The target is a nucleotidyltransferase family protein from a Clostridia bacterium: MQFSSSDNQKLIDIAQKHGVIKIFLFGSFARGEAHQSSDLDVLVEFETGRSLFDLVRLERQLKEELGLNVDVVTPNSLHPLIRERVMAEKVLVL

The starting binder is a nanobody (VHH): QVQLVESGGGLVQAEGSLRLSCLVSGDIFSFVNMGWYRQAPGKQREFVARIMFDGGKQYADSVRGRFTISKDNSKKTLYLQMGSLQPEDTAVYYCRLRLFETYWGQGTQVTVSS

The predicted pose of the binder on its target:
């Protein structure tokens, strides 16, 4: 299952409204192994001053607009050992 | 293999309380972010609450102030304390764990009667 250029643009547009300044994909979509029940794993960096409420609301809006389960994380929300693998597989979106 | 087993669901009256448990097999418990999701009949599965490996907690707006997520590392168990339950909270509740891949439990039914 592929993440389309239209889906990419929706992701970017929505995320920027929530104060996101960098976006990466990781997980099965980044590896090209996604199927219809796969979660969309998104690594984001927020501008300063944003809170955990922004993250949860971003995740909800992305799910609504993309029709996929979306898991939004920040670099600091990942254990250092797991973060290393995520950083090795991530794919730049913004 | 990582396995997640939910328990604690059931039938409860509105304004009541339940505590869900999710037992995690394996030695990865302290490395992972974990959470609860729910799916009502005819609806998509939705996020409820998440606890980060470092103890940080996140909640959906619809449950903030009523639900509390917690974990016990020694028992390898994730909890969801649900208070002030309403009929709209009726759903199958799933435990979710993210390591390198996503793992889901089988789900436990929560039914809130008016």
């Amino acid at each position: 299952m592929q993440f389309s250029s239209s889906d990419n643009q929706k992701l970017i547009d929505i995320a920027q409204k929530h104060g996101v300044i960098k976006i990466f994909l990781f997980g099965s979509f980044a590896r090209g192994e996604a199927h219809q029940s796969s979660d969309l794993d998104v690594l984001v960096e927020f501008e300063t001053g944003r809170s955990l409420f922004d993250l949860v609301r971003l995740e909800r809006q992305l799910k609504e607009e993309l029709g996929l389960n979306v898991d939004v994380v920040t670099p600091n929300s990942l254990h250092p050992l797991i973060r290393e693998r995520v950083m090795a597989e991530k794919v730049l979106v913004l | 293999q990582v396995q997640l087993v939910e328990s604690g669901g059931g039938l409860v009256q509105a304004e009541g309380s339940l505590r869900l448990s999710c037992l995690v097999s394996g030695d990865i418990f302290s490395f992972v972010n974990m959470g609860w999701y729910r799916q009502a009949p005819g609806k998509q599965r939705e996020f409820v609450a998440r606890i980060m490996f470092d103890g940080g907690k996140q909640y959906a707006d619809s449950v903030r102030g009523r639900f509390t997520i917690s974990k016990d590392n020694s028992k390898k168990t994730l909890y969801l304390q649900m208070g002030s339950l309403q009929p709209e909270d009726t759903a199958v509740y799933y435990c979710r764990l993210r390591l390198f891949e996503t793992y889901w439990g089988q789900g436990t039914q929560v039914t809130v009667s008016s």

Residues are numbered sequentially along each chain, not by an antibody scheme. All structures and binding outcomes here are computed predictions, and none comes from an experiment.

The site includes an acidic patch (target D39, D41, E59 and D71), a stretch from N76 to I82 with R85 nearby, and a helical face bearing V56 and R57. The binder starts with arginines from CDR2 and CDR3 on the acidic patch, phenylalanines from all three CDRs along the stretch, and framework residues against the helical face.

## Variant 1: positions 30, 31 and 53

The first variant is S30D+F31Y+F53G. In the binder's CDR1, S30 grazes target H79 and F31 packs against it, while F53 in CDR2 lies along target S77, L78, H79 and P80.

The combination is computed to be unfavorable, and no reliable pose emerges. Glycine removes the entire ring at 53, a plausible cause, though either CDR1 swap could contribute.

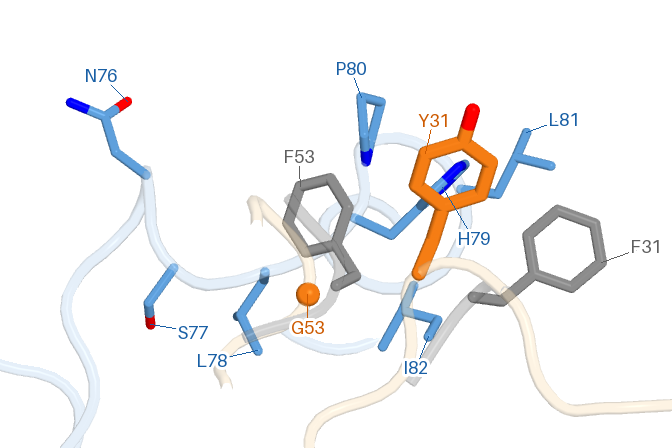
F53G and F31Y are laid onto the earlier pose near target S77 to P80, with old side chains gray, new ones orange and target residues blue. Dashes in these pictures mark polar contacts in a single prediction; the text goes by what most predictions agree on, which may be fewer bonds.

## Variant 2: positions 53 and 57

F53I+K57Y changes two CDR2 residues: the ring on target S77 to P80, and a lysine that only brushes target L52.

This pair is computed to be unfavorable, with no dependable placement. Isoleucine is hydrophobic but branched, so it may fit poorly where a flat ring lay. The effect of K57Y cannot be separated out.

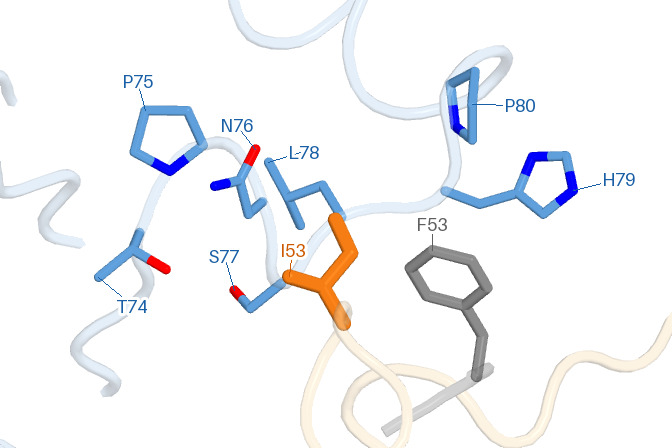
F53I is overlaid on the earlier pose beside target S77 to P80.

## Variant 3: positions 32, 58 and 100

In V32I+Q58V+F100L, binder V32 has no lasting contact to give up, Q58 rests on target L52, and F100 in CDR3 packs against target I82 and R85.

The computed effect is neutral, so the starting design remains the running best. Binder I32 packs on target H79 and hydrogen-bonds to it through the backbone, and V58 touches target L52, F53 and V56. However, L100 keeps I82 but loses R85, and binder R64 comes close to the like-charged target R57. Gains and losses may cancel.

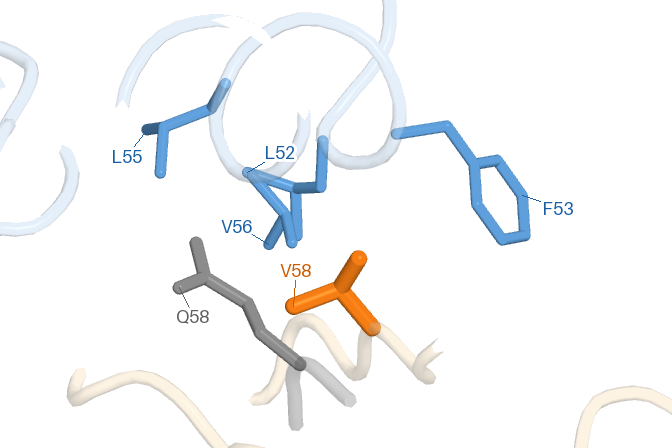
Q58V is shown with target L52, F53, L55 and V56.

## Variant 4: positions 53, 58 and 100

F53H+Q58H+F100H puts histidine at three packing positions, which face target S77 to P80, L52, and I82 and R85, respectively.

The result is computed to be unfavorable, and the pose becomes uncertain. Histidine is smaller and more polar than phenylalanine, so it probably replaces those packing surfaces poorly.

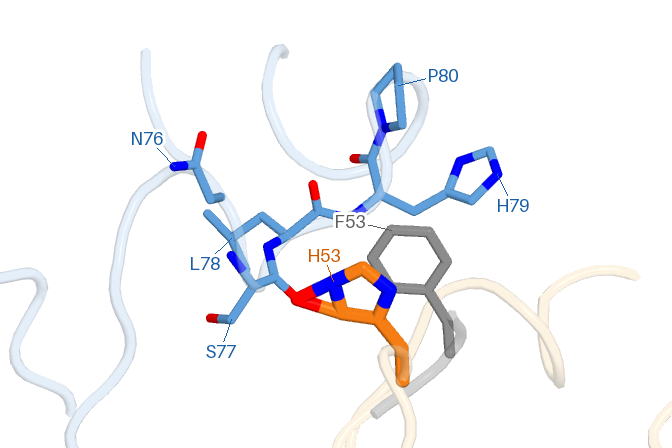
F53H appears beside target N76 to P80.

## Variant 5: positions 31, 53 and 96

F31W+F53M+R96H alters both rings at target H79, along with CDR3's R96, which forms salt bridges to target D39 and D71.

Together the swaps are computed to be unfavorable, leaving no trustworthy pose. Tryptophan adds bulk, methionine trades a rigid ring for a flexible chain, and histidine is mostly uncharged at neutral pH. Any of these could be responsible.

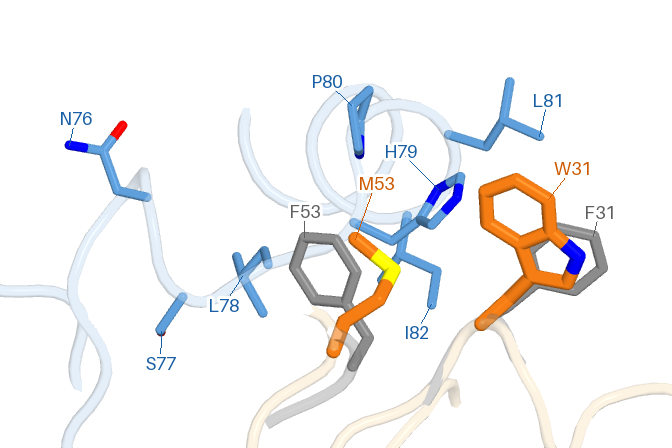
F53M and F31W are placed on the earlier pose around target S77 to L81.

## Variant 6: positions 50 and 96

R50Y+R96H replaces two arginines. Binder R50 in CDR2 pairs with target E59 and D71, and R96 with D39 and D71.

This variant is computed to be unfavorable and cannot be placed with confidence. The phenylalanines are untouched, so the likely cause is the loss of positive charge facing the clustered carboxylates.

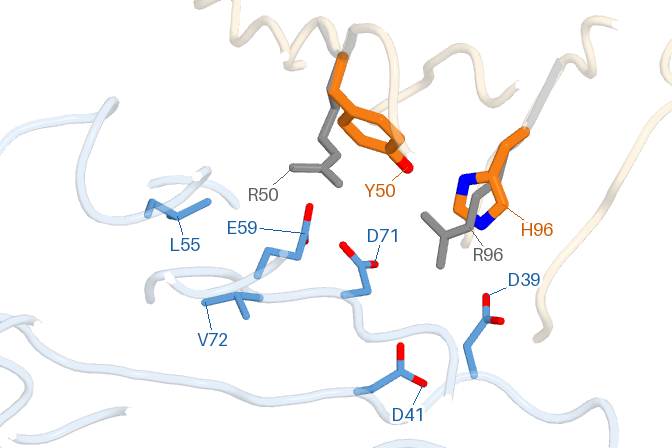
R50Y and R96H are superimposed on the earlier pose among target D39, D41, E59 and D71.

## Variant 7: positions 32, 53 and 56

V32S+F53Y+G56I combines a swap of the ring on target S77 to P80 with swaps at binder V32 and G56, neither of which has a steady contact.

The set is computed to be favorable and becomes the running best. Binder Y53 keeps the same packing partners, I56 just reaches target L52, and S32 stays out of contact. Meanwhile, binder N33 loses its hydrogen bond to the target S77 backbone, and binder R64 approaches target R57. Tyrosine's ring probably preserves the fit, but these contacts do not explain the gain.

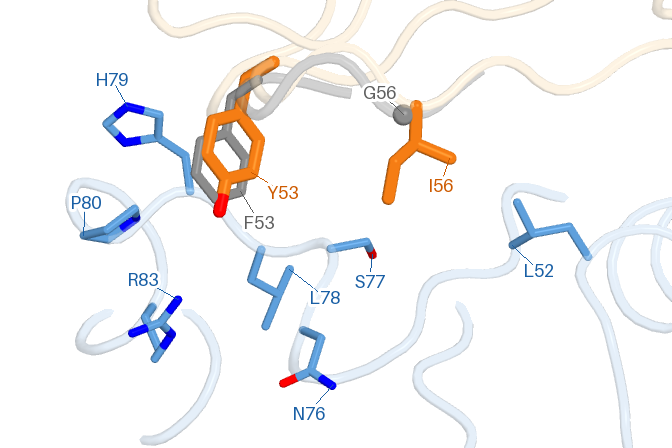
F53Y and G56I are shown with target L52 and S77 to P80.

## Variant 8: positions 50, 96 and 100

On this new background comes R50L+R96Y+F100Y. Binder R50 now pairs with target E59, R96 with D39 and D71, and F100 packs on I82 and R85.

The change is computed to be strongly unfavorable, with no reliable pose. As in variant 6, two positive charges leave the acidic patch. That could account for the result and mask whatever F100Y does.

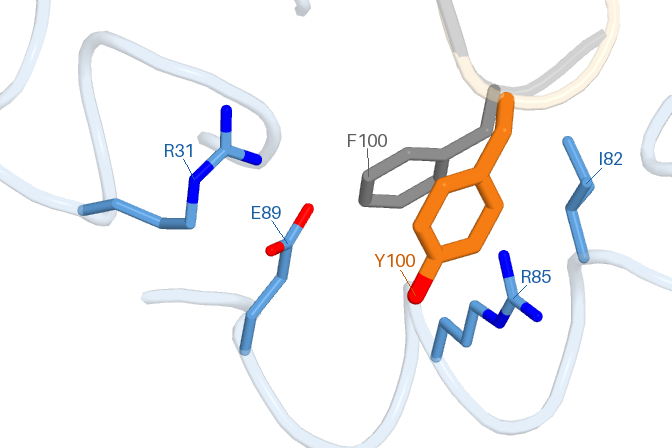
F100Y is laid onto the earlier pose near target R31, I82, R85 and E89.

## Variant 9: positions 31, 50 and 53

F31V+R50K+Y53H changes the binder's ring on target H79 and L81, its salt bridge to E59, and its ring on S77 to P80.

These swaps are computed to be very unfavorable, and the placement is unresolved. Lysine keeps the charge, so reduced packing at 31 and 53 is a reasonable suspect, although arginine's reach may also matter.

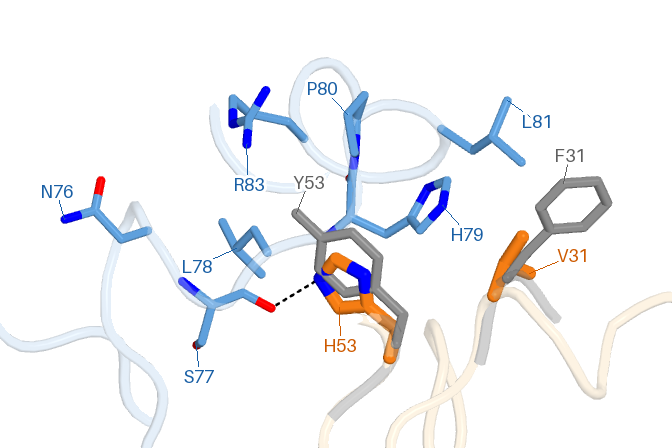
Y53H and F31V appear beside target S77 to L81.

## Variant 10: positions 31, 33 and 50

In F31L+N33L+R50H, the outgoing binder residues are F31 on target H79 and L81, N33 lightly touching S77, and R50 paired with E59.

The outcome is computed to be markedly unfavorable, without a credible pose. Binder Y53 is retained, which suggests that it cannot make up for these changes. Histidine probably fails to sustain the salt bridge, and leucine offers H79 no flat face.

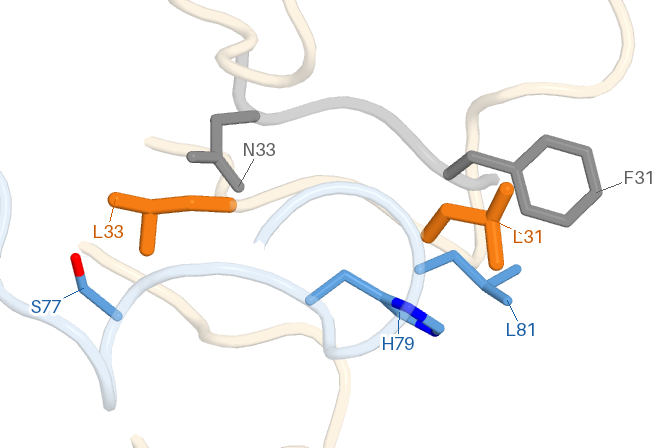
F31L and N33L are shown with target S77, H79 and L81.

## Variant 11: positions 98 and 99

R98V+L99I lies within CDR3, where R98 forms salt bridges with target D41 and D71, and L99 packs against H79 and I82.

The pair is computed to be highly unfavorable, and no convincing pose remains. L99I mainly changes shape, whereas R98V removes a charge from the acidic patch, making it the likelier cause.

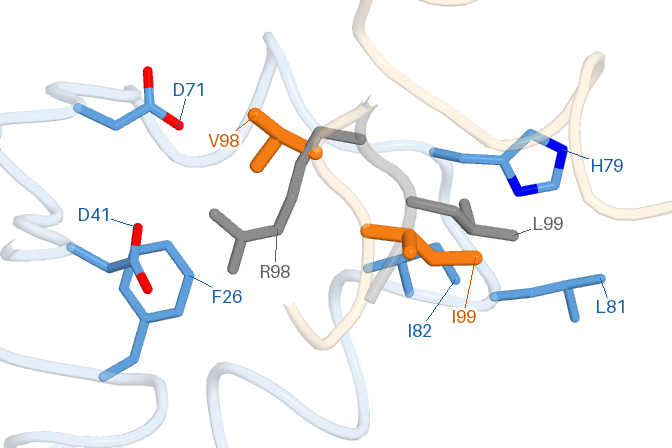
R98V and L99I are drawn with target D41, D71, H79 and I82.

## Variant 12: positions 31, 53 and 59

F31D+Y53E+Y59D replaces three binder aromatics with acids. F31 covers target H79 and L81, Y53 covers S77 to P80, and Y59 skims V56.

By a large margin, this is computed to be unfavorable, and the pose is uncertain. Carboxylates are costly to bury against nonpolar surfaces, and the extra negative charge may also oppose the acidic patch.

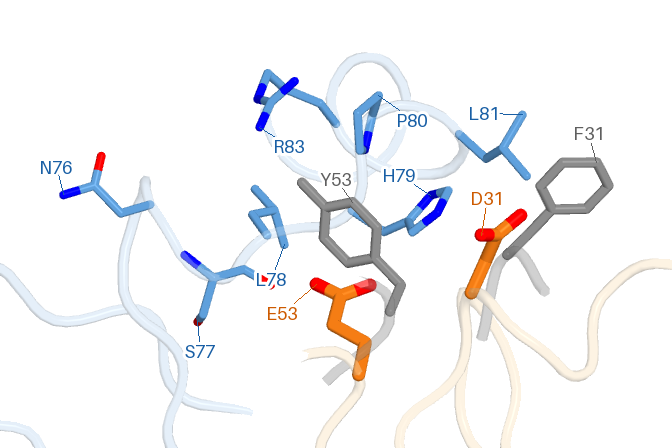
Y53E and F31D are shown against target S77 to L81.

## Variant 13: positions 98 and 102

R98K+T102S makes two conservative swaps in CDR3. Binder R98 pairs with target D41 and D71, while T102 makes only glancing contact with D39.

This variant is computed to be favorable, and both swaps enter the running best. K98 retains the salt bridges and adds one to target D39, to which S102 also hydrogen-bonds. Lysine's compact charged tip may sit well among the aspartates, though either swap could supply the gain.

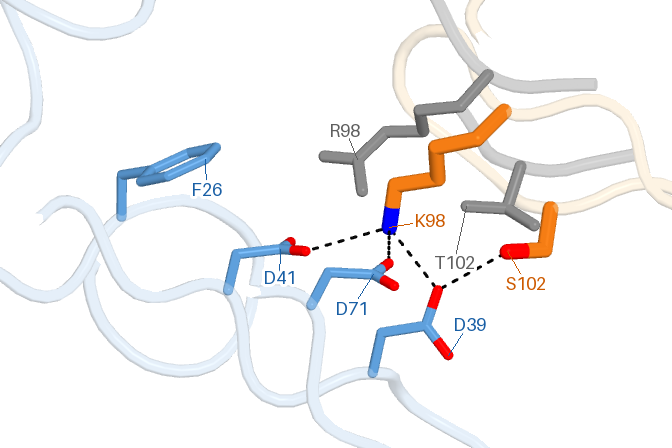
R98K and T102S appear with target D39, D41 and D71.

## Variant 14: positions 32 and 34

S32I+M34I changes two CDR1 residues, neither in steady contact with the target.

The swaps are computed to be unfavorable. Binder I32 grazes target H79 and I34 makes no lasting contact, while backbone hydrogen bonds appear from binder F31 to target H79 and from binder R45 to target K63. These contacts do not explain the decline. Position 34 usually points into a nanobody's core, so altered support for the loop is one possibility.

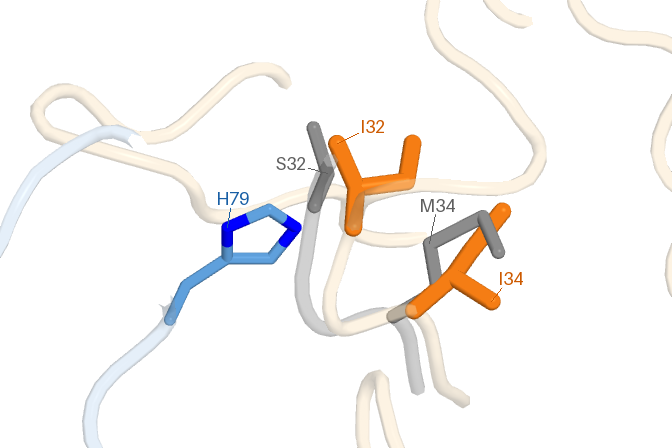
S32I and M34I are shown near target H79.

## Variant 15: positions 30 and 33

S30L+N33F enlarges two CDR1 residues that lightly touch target H79 and S77, respectively.

The net effect is computed to be about neutral, and neither swap is kept. L30 packs on target H79 and F33 on D71, but binder F31 loses its packing on H79 and binder R64 leaves target F53. Binder Y53 exchanges packing on S77 for a backbone-to-backbone hydrogen bond, and R45 bonds to target K63. The added bulk seems mainly to redistribute contacts.

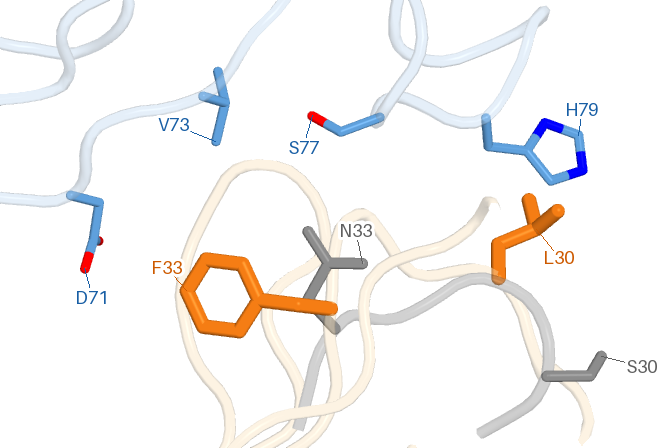
N33F and S30L are drawn with target D71, V73, S77 and H79.

## Variant 16: positions 53, 56 and 98

Next is Y53T+I56R+K98L. Binder Y53 packs along target S77 to P80 and hydrogen-bonds to the L78 backbone, I56 brushes L52, and K98 pairs with D39, D41 and D71.

The combination is computed to be severely unfavorable, with no dependable pose. Losing the ring and the charge probably weakens two parts of the interface at once, and arginine at 56 is too far along CDR2 to be an obvious substitute for K98.

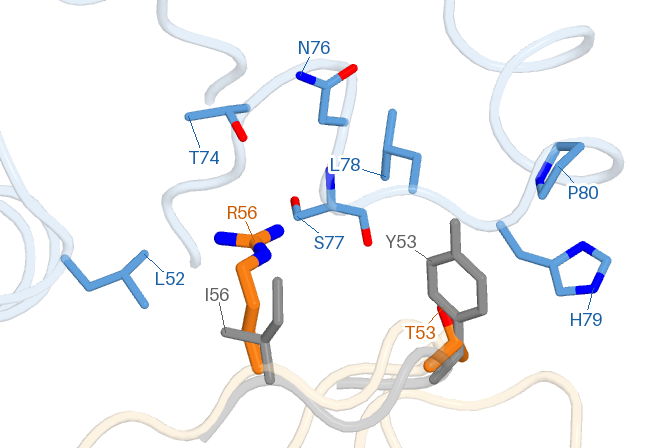
Y53T and I56R are overlaid on the earlier pose near target L52 and S77 to P80.

## Variant 17: positions 57, 99 and 100

In K57L+L99T+F100Y, binder K57 starts in faint contact with target L52, L99 packs on I82, and F100 on I82 and R85.

These swaps are computed to be favorable and join the running best. L57 has no steady contact and T99 only skims I82, but Y100 packs against target G27, R31, R85 and E89 and hydrogen-bonds to R31 and E89. Elsewhere, binder D54 packs on target N76, and R45 makes a backbone hydrogen bond to K63. Tyrosine's hydroxyl suits these charged neighbors and plausibly drives the gain, though it is not tested alone. The same swap appears in variant 8, where the arginine losses probably outweigh it.

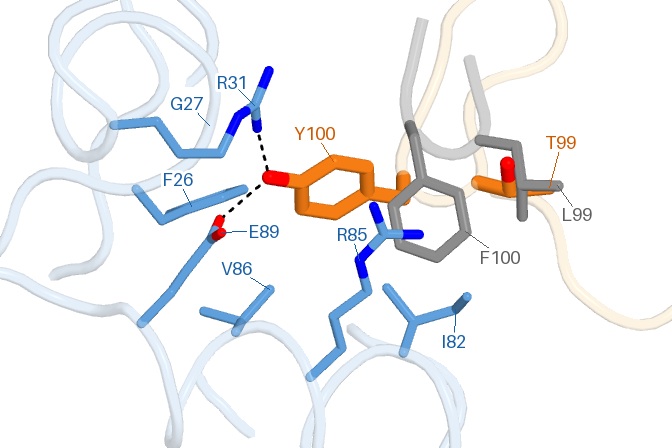
F100Y and L99T are shown with target G27, R31, I82, R85 and E89.

## What the predictions favor

The best design overall is variant 17: QVQLVESGGGLVQAEGSLRLSCLVSGDIFSFSNMGWYRQAPGKQREFVARIMYDGILQYADSVRGRFTISKDNSKKTLYLQMGSLQPEDTAVYYCRLKTYESYWGQGTQVTVSS

It carries V32S+F53Y+G56I+K57L+R98K+L99T+F100Y+T102S. Its modelled interface is confident, and it is predicted to bind far better than the start.

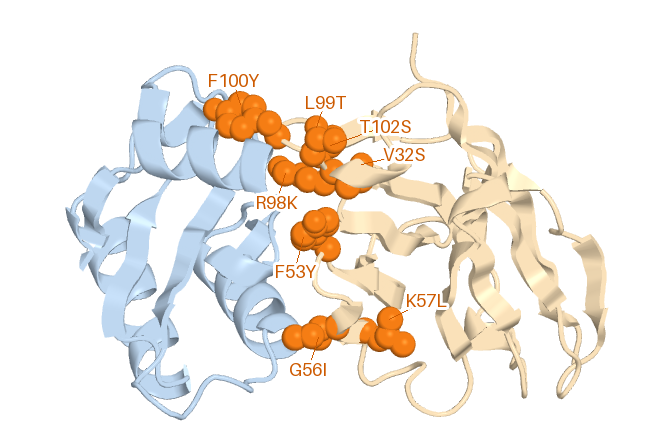
The final complex shows the target in pale blue and the binder in pale orange, with side chains that differ from the start as orange spheres.

Because the swaps always come in groups, the preferences at single positions are inferences. Against the acidic patch, the predictions favor positive charge: binder R50 for target E59, R96 for D39 and D71, and lysine or arginine at 98 for D41 and D71. Along target S77 to P80, they favor tyrosine or phenylalanine at binder 53, with F31 retained beside H79. At binder 100, leucine is tolerated in one combination, but the best design uses tyrosine to reach target R31 and E89. Binder F47 and Q58 on target V56, D61 paired with target R57, and N33 bonded to the S77 backbone support these main contacts.

The predictions argue against neutralizing the basic positions, putting small, aliphatic, acidic or histidine side chains at 53, or replacing F31. Adding hydrophobic bulk at the edges of CDR1 brings no computed benefit, even when it creates new contacts.